# An antibody Fv against bacterial 5-formyltetrahydrofolate cyclo-ligase

An arginine stands on a helix of this bacterial enzyme, 5-formyltetrahydrofolate cyclo-ligase, where both chains of the starting antibody Fv reach it. Its long, positively charged side chain can take part in packing, hydrogen bonds and salt bridges. Every structure and binding effect described here is computed, and none is measured.

Target: MTDKKAIRQLFRKKRLALPAYRQQLASYAVTDKVLRKISAIQRAGTIAFYIAKDGEIDLLPLMLYCRKQGRQCYLPVLESPDEKMLRFAEWEPGQAMSKNKYGIAEPDVPRNHLLSAAEMDLIFMPLVAFDDCGNRLGMGGGYYDRTLAQCYGESAASSQKPFLVATGHDVQYIPQLPHDAWDIIPHITITPGHFIRPLRMDGA

Starting design: VH: QVQLQQSGDDLVKPGASVKLSCKASGYTFTDYSIDWIKQRPGQGLEWIGRIFLPFNAIYYNEIFKGKATLTVDISSSTAYIQLSSLSSEDSAVYFCARYDYQDAAMGYWGQGTSVTVSS VL: DIQMTQSPASLSASVGETVTITCRTSGDIDDDLAWYQQKQGKSPQLLVYNANNLADGVPSRFSGSGSVTQYTLKISSLQPEDFGNYYCQHLFSYPTTFGGGTKVEIK

Co-folded model of the target and the binder:
Amino acid sequence: MTDKKAIRQLFRKKRLALPAYRQQLASYAVTDKVLRKISAIQRAGTIAFYIAKDGEIDLLPLMLYCRKQGRQCYLPVLESPDEKMLRFAEWEPGQAMSKNKYGIAEPDVPRNHLLSAAEMDLIFMPLVAFDDCGNRLGMGGGYYDRTLAQCYGESAASSQKPFLVATGHDVQYIPQLPHDAWDIIPHITITPGHFIRPLRMDGA
Amino acid sequence: QVQLQQSGDDLVKPGASVKLSCKASGYTFTDYSIDWIKQRPGQGLEWIGRIFLPFNAIYYNEIFKGKATLTVDISSSTAYIQLSSLSSEDSAVYFCARYDYQDAAMGYWGQGTSVTVSS
Amino acid sequence: DIQMTQSPASLSASVGETVTITCRTSGDIDDDLAWYQQKQGKSPQLLVYNANNLADGVPSRFSGSGSVTQYTLKISSLQPEDFGNYYCQHLFSYPTTFGGGTKVEIK
Repeated sequence: MTDKKAIRQLFRKKRLALPAYRQQLASYAVTDKVLRKISAIQRAGTIAFYIAKDGEIDLLPLMLYCRKQGRQCYLPVLESPDEKMLRFAEWEPGQAMSKNKYGIAEPDVPRNHLLSAAEMDLIFMPLVAFDDCGNRLGMGGGYYDRTLAQCYGESAASSQKPFLVATGHDVQYIPQLPHDAWDIIPHITITPGHFIRPLRMDGA
Repeated sequence: QVQLQQSGDDLVKPGASVKLSCKASGYTFTDYSIDWIKQRPGQGLEWIGRIFLPFNAIYYNEIFKGKATLTVDISSSTAYIQLSSLSSEDSAVYFCARYDYQDAAMGYWGQGTSVTVSS
Repeated sequence: DIQMTQSPASLSASVGETVTITCRTSGDIDDDLAWYQQKQGKSPQLLVYNANNLADGVPSRFSGSGSVTQYTLKISSLQPEDFGNYYCQHLFSYPTTFGGGTKVEIK
């Protein structure tokens, strides 16, 4: 496994091959582990999630729980049809939804209601593969890396940053991923059977 | 005060089923999980499974799948375990315990229910 | 599944002695480990959570330590009420399993 494209193909297949019952159990297991182990969620007022697709681990149970606790929950919205950056729209029960150009549901809200990544206290990120060092491989569009560069691109020790949590299935583990020096590394990578806090020299 | 009150001890015949209860009080029942634990006479503790009440999700230890069925009645704040096709190996004390997210542990236990399977 | 190996299976000690009980895990459990005490005929009682946090009301002579795959319960200056059985449990992933137990007896 030396090529990111080949790795994406392999691990997307592994993720999709999980039976529906395993997908559901994994979703609840990650929800339980997040609530136990991620102290940042106790303080987070604004939390960004994603809508699971293509076998991604489903965080809907966690999002619903966070809403019941009074947290504002957000879903990604494409900045514009042509840009590969994300903004975030608040989701509430009954919120009108529309589909973006990839067929993914987004809250249908005015553009001036959208928030940036820097306005999120905590962001949950999907992944295709992950390793023991907290490297993650996404779907290849680079949306999260470009979006988060505005929070982390100038200085890793900036005073205002969202806490970043990558979530996935155990089958998406690989001992070592190829990575670039400028890739955004989540503070925590969590699956039903993994909890990874990567070491960083700048402390983040 | 947090309390888990378990149903009374039971004497049952091989091949029968039994349903044990664990009634919770003193806290918001749906905010926590209930675990079930088996202990045979003179033996250690065996984790049977968990009802994750916020989502009504049920996790089983693989060795108890098919033997134990965990259920809950929210309106009465009561968790249940049903044990099927009973044999002498099922003779044990069965505990319920409340799992706390922040402590990652079970801080409150029921008093236990003894099930004796006799021929 | 995470395998739990608890040792020793039994030990004998006098009042006032210090004893240690060890729990080894087959994988890193990120300090998601609890210790319980069970006196004969009673329900287990939580002693330590998150590897090293003492539960409310537990005497300070109990302490937990360790990390990654090896964890220890220490009982300093044993008292008569400390004799009984001790169990570790990991809560890192499903299934959440117990160690085999350690019986602490009067010498």

Binder residues carry H: for the heavy chain or L: for the light chain, and target residues have no prefix. Numbering runs sequentially along each chain.

The arginine is R36. It meets H:Y99, H:Y101, L:D32 and the backbone of L:L91. To one side, CDR-H2 covers a helical surface that includes L25, Y28 and Y65. To the other, the light chain reaches K37, F195 and R197. Each variant is compared with the current lead, initially the starting design.

## CDR-H2 and the surface around Y28

Q: What happens with H:F55I?

A: Predicted binding is greatly reduced. H:F55 lies against Y28, T31, P61 and Y65, whereas the isoleucine variant has no reliable pose. Isoleucine is hydrophobic too, but it is shorter and branches near the backbone, so it may be unable to span this patch.

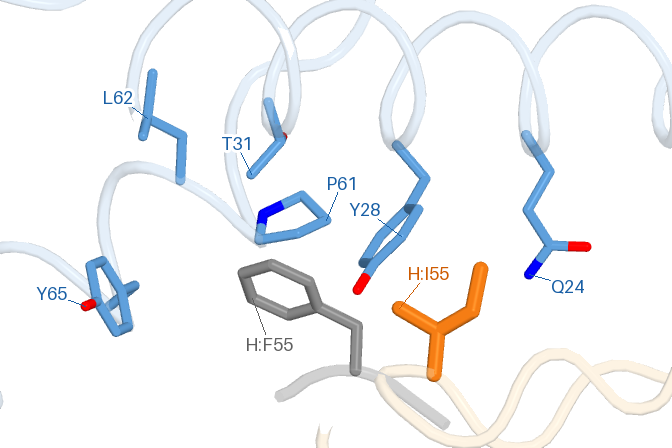
H:F55I is shown near Y28, T31, P61 and Y65, with the old side chain gray, the new one orange and target residues blue. The close-ups each come from a single predicted structure, whose polar contacts are dashed; a bond that most other predictions lack is treated as absent in the text.

Q: How does the longer, unbranched side chain of H:F55M fare?

A: This variant is far inferior by the score. The ring's contacts give way to an uncertain placement of the binder. Methionine offers reach and flexibility, but it lacks a flat face to set against the tyrosines and proline.

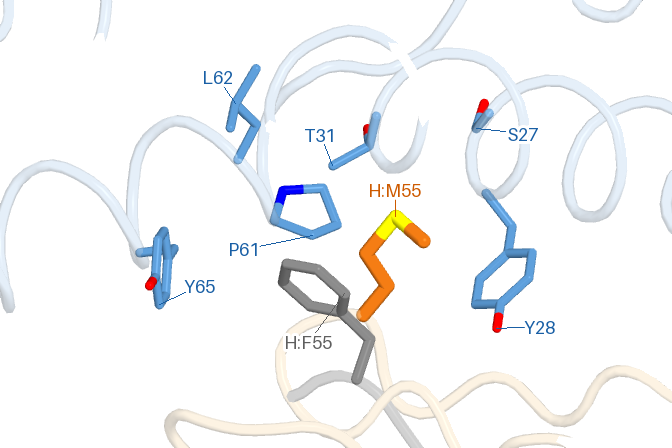
H:F55M is shown with Y28, T31, P61 and Y65.

Q: And what of H:F55L?

A: It is predicted to bind much worse. Leucine branches at the same carbon as phenylalanine, yet no dependable pose replaces the original packing. Taken together, these substitutions suggest that hydrophobicity alone is not enough here.

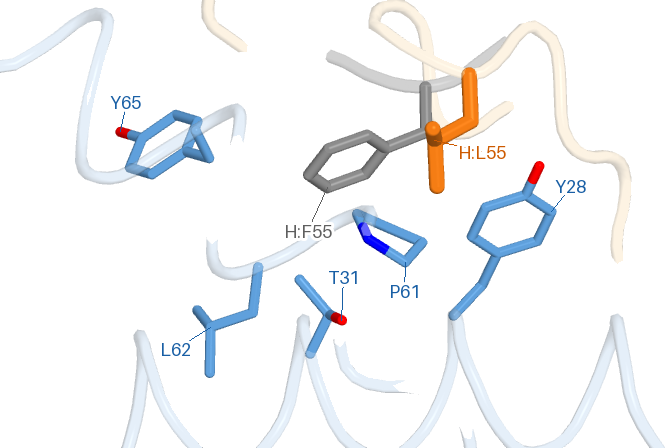
H:F55L, laid onto the earlier design's pose, appears beside Y28, T31, P61 and Y65.

Q: What does H:A57I do nearby?

A: Predicted binding falls sharply. The alanine's methyl group rests against Y28, and with isoleucine the complex cannot be placed with confidence. There may be too little room for a branched side chain.

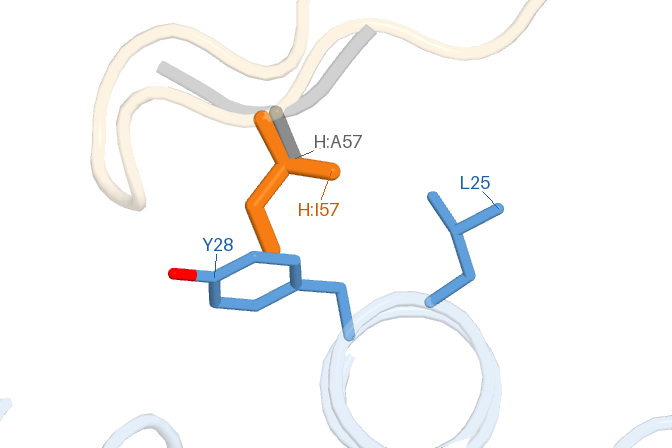
H:A57I is overlaid on the earlier design's pose, with L25 and Y28.

Q: What follows when H:F55R introduces a charge?

A: The variant is predicted to bind far worse, and its pose is unresolved. Arginine has a flat tip, but its charge is costly to bury in the largely nonpolar patch that phenylalanine covers. As with the other replacements, losing the aromatic ring is a plausible cause.

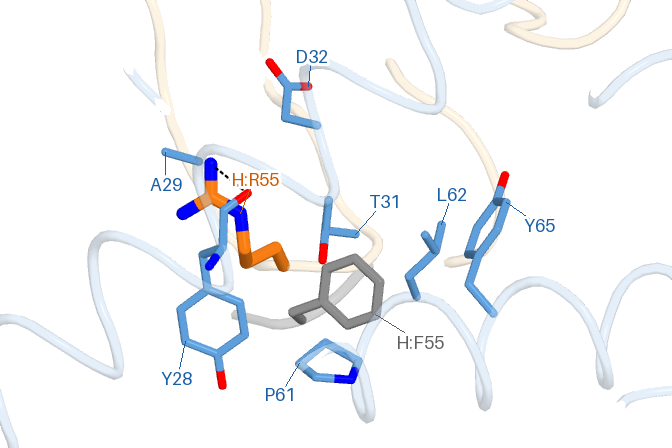
H:F55R is shown among Y28, T31, D32, P61 and Y65.

## The approach to D32

Q: What is the effect of H:R50Y?

A: The result is much inferior by the score. H:R50 only grazes the target's D32, and the tyrosine variant has no trustworthy pose. So light a contact hardly explains the loss, although the positive charge may help accommodate that acidic residue.

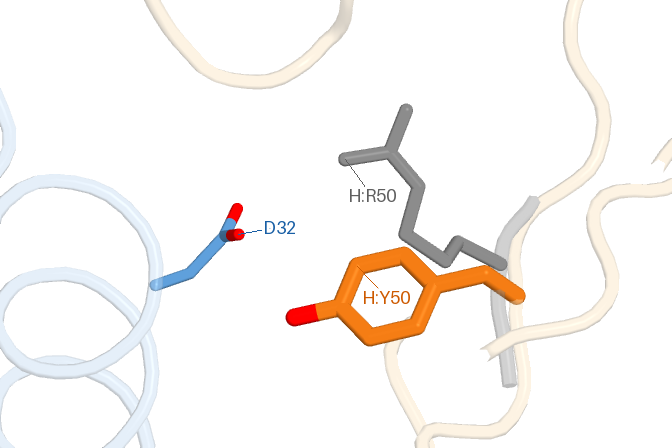
H:R50Y is laid onto the earlier design's pose, next to D32.

Q: How does H:F52D compare?

A: Predicted binding is essentially unchanged. The phenylalanine leans on D32, while the aspartate makes no lasting target contact. Meanwhile H:Y59 gains a hydrogen bond to the L25 backbone and loses its packing against Y28. This ring seems much less important than H:F55. The starting design remains the current lead.

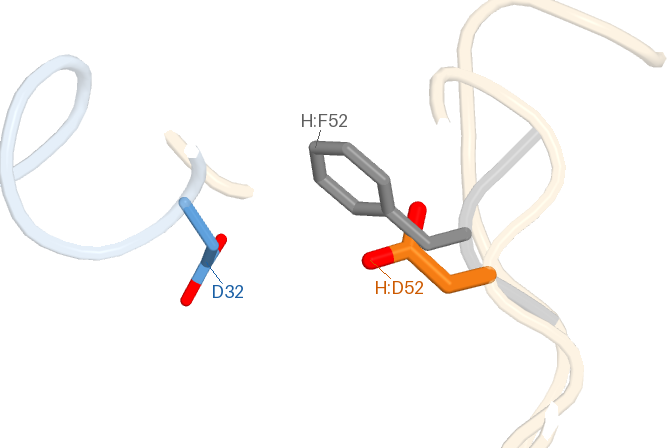
H:F52D is shown with the target's D32.

## CDR-H3 beside R36

Q: What comes of removing a hydroxyl with H:Y101F?

A: Predicted binding is improved. The tyrosine rests against R36, and the phenylalanine keeps that contact while also reaching L35. A less polar ring may settle more easily between the leucine and the arginine's hydrocarbon stem. This variant becomes the current lead.

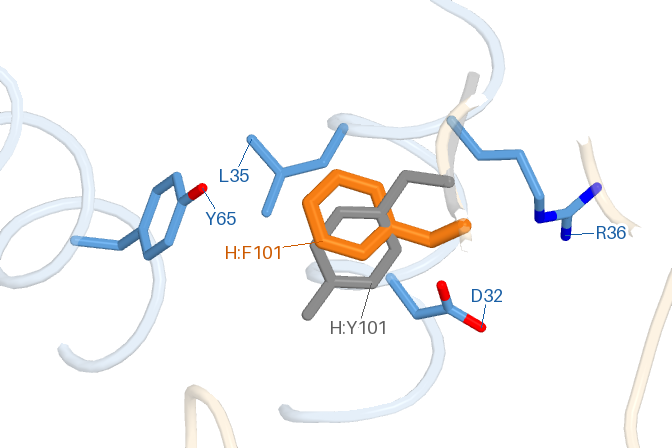
H:Y101F is shown with D32, L35, R36 and Y65.

## The far side of the CDR-H2 turn

Q: What does H:N56G change?

A: The variant is superior by the score. Neither asparagine nor glycine holds a steady target contact, but H:Y99 now packs against D32. The benefit is probably indirect: glycine allows backbone angles that other residues find costly, which could ease the turn beside H:F55. The substitution joins H:Y101F in the current lead.

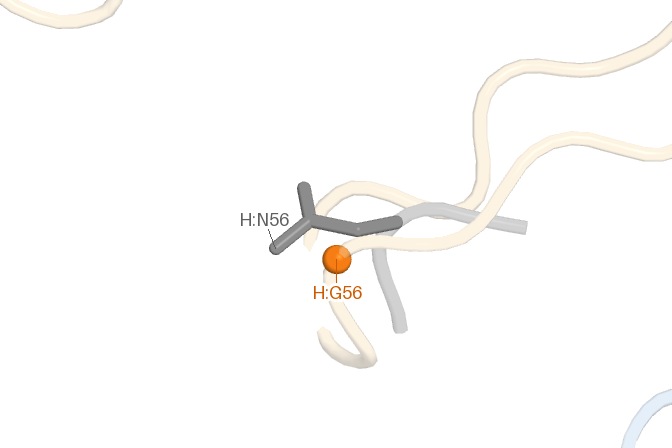
H:N56G is shown with no target residue close enough to be drawn.

Q: What happens when H:I58A shortens a side chain?

A: It is predicted to bind far worse. Both residues merely brush L25, so the differences lie elsewhere. H:R50 loses the salt bridge it makes with D32 in the current lead, H:F52 moves from D32 to Y28, and H:F55 loses T31, although L:F92 gains packing against K33. The isoleucine may brace the loop so that its neighbours line up with the target.

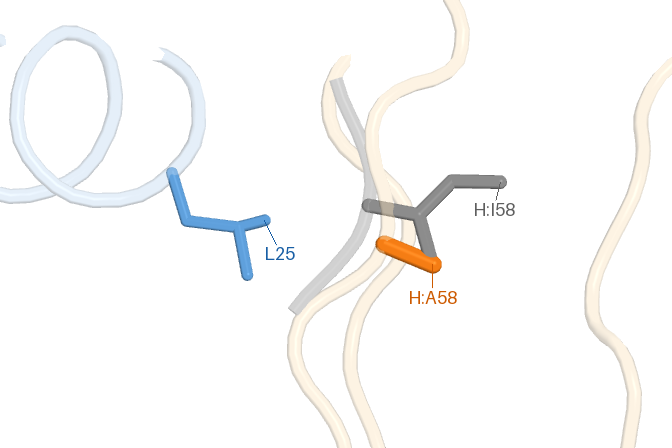
H:I58A is shown near L25, with the old binder laid onto the new pose.

Q: How does H:Y59E fare?

A: Predicted binding is reduced. In the current lead the tyrosine lies against L25, which glutamate scarcely reaches. A charged carboxylate is likely a poorer partner for leucine than an aromatic ring is.

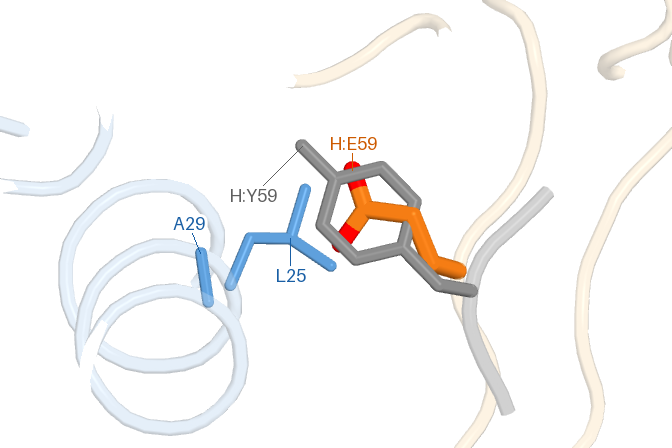
H:Y59E is shown with L25 and A29.

Q: What about H:A57G?

A: This variant is predicted to bind better. The alanine's packing against Y28 fades to a faint touch, but H:F52 gains Y28, H:F55 gains D32 and H:Y59 gains A29. In exchange, H:Y99 stops packing against R36 and L:D30 loses a backbone hydrogen bond with K37. Removing the methyl may let the surrounding rings settle closer, which also fits the result for the bulkier H:A57I. The current lead now carries H:A57G as well.

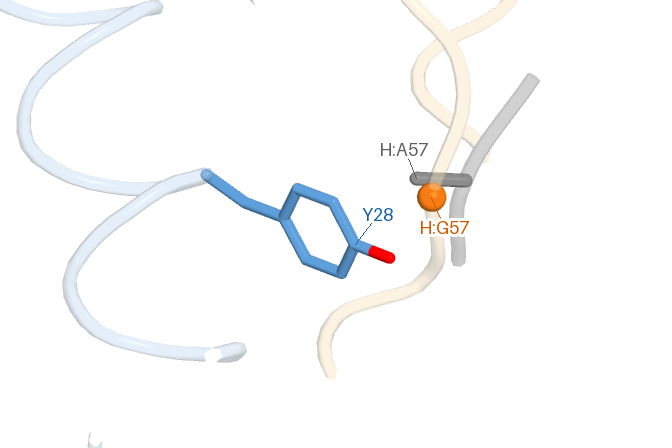
H:A57G is shown beside Y28.

## The CDR3 rings along the helix

Q: In CDR-L3, what does L:Y94F do?

A: The score shows no real difference. Both rings rest against A29, but phenylalanine cannot make the tyrosine's hydrogen bond to the target's D32. That bond appears to add little, perhaps because water can replace it. The current lead keeps L:Y94.

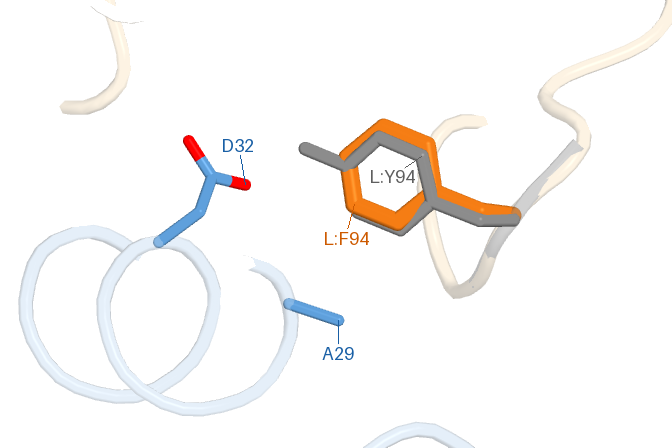
L:Y94F is shown with A29 and D32.

Q: What happens when H:F101Y restores the hydroxyl in CDR-H3?

A: Predicted binding stays about level. Phenylalanine here contacts L35, R36 and Y65. Tyrosine keeps L35 and R36 and trades packing against Y65 for a hydrogen bond to it. The earlier advantage of phenylalanine therefore seems to depend on context, possibly on the CDR-H2 glycines added since. The current lead keeps H:F101.

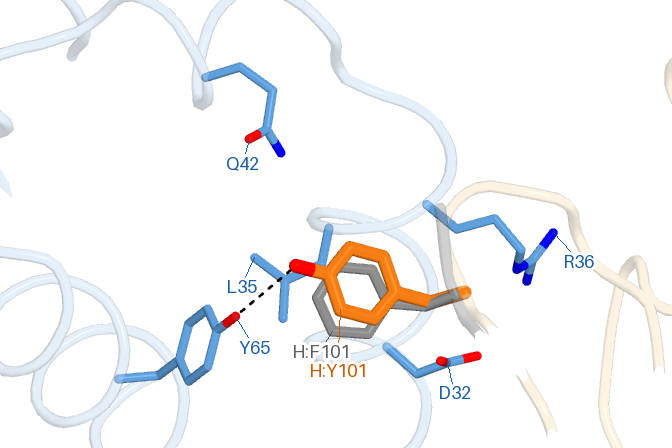
H:F101Y is shown with D32, L35, R36, Q42 and Y65.

## The whole interface

The best design combines H:Y101F, H:N56G and H:A57G. It is predicted to bind far better than the starting design, and its modelled interface is confident.

Final design: VH: QVQLQQSGDDLVKPGASVKLSCKASGYTFTDYSIDWIKQRPGQGLEWIGRIFLPFGGIYYNEIFKGKATLTVDISSSTAYIQLSSLSSEDSAVYFCARYDFQDAAMGYWGQGTSVTVSS VL: DIQMTQSPASLSASVGETVTITCRTSGDIDDDLAWYQQKQGKSPQLLVYNANNLADGVPSRFSGSGSVTQYTLKISSLQPEDFGNYYCQHLFSYPTTFGGGTKVEIK

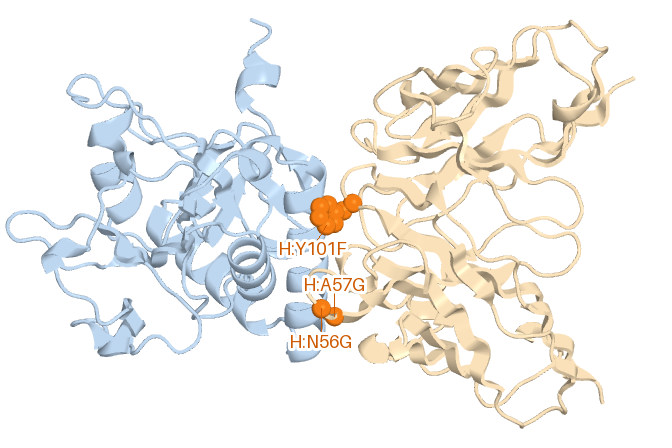
The final complex shows the target in pale blue, the binder in pale orange and the side chains that differ from the start as orange spheres.

The predictions favor phenylalanine at H:55, spread across Y28, T31, D32, L35, P61 and Y65. They favor glycine at H:56 and H:57, isoleucine at H:58 and tyrosine at H:59 against L25 and A29. The target's D32 pairs with arginine at H:50. Either phenylalanine or tyrosine at H:101 suits L35 and R36 in the final setting. H:52 tolerates aspartate in the starting design, and L:94 can do without its hydroxyl.

In the model, the light chain's L:D30 and L:D32 form salt bridges across R36, K37 and R197, while L:F92 covers K33, K37 and G193 to F195. These positions go untested, so their individual worth is unknown.

The predictions argue against aliphatic or charged replacements at H:55, bulk at H:57, tyrosine at H:50, alanine at H:58 and glutamate at H:59.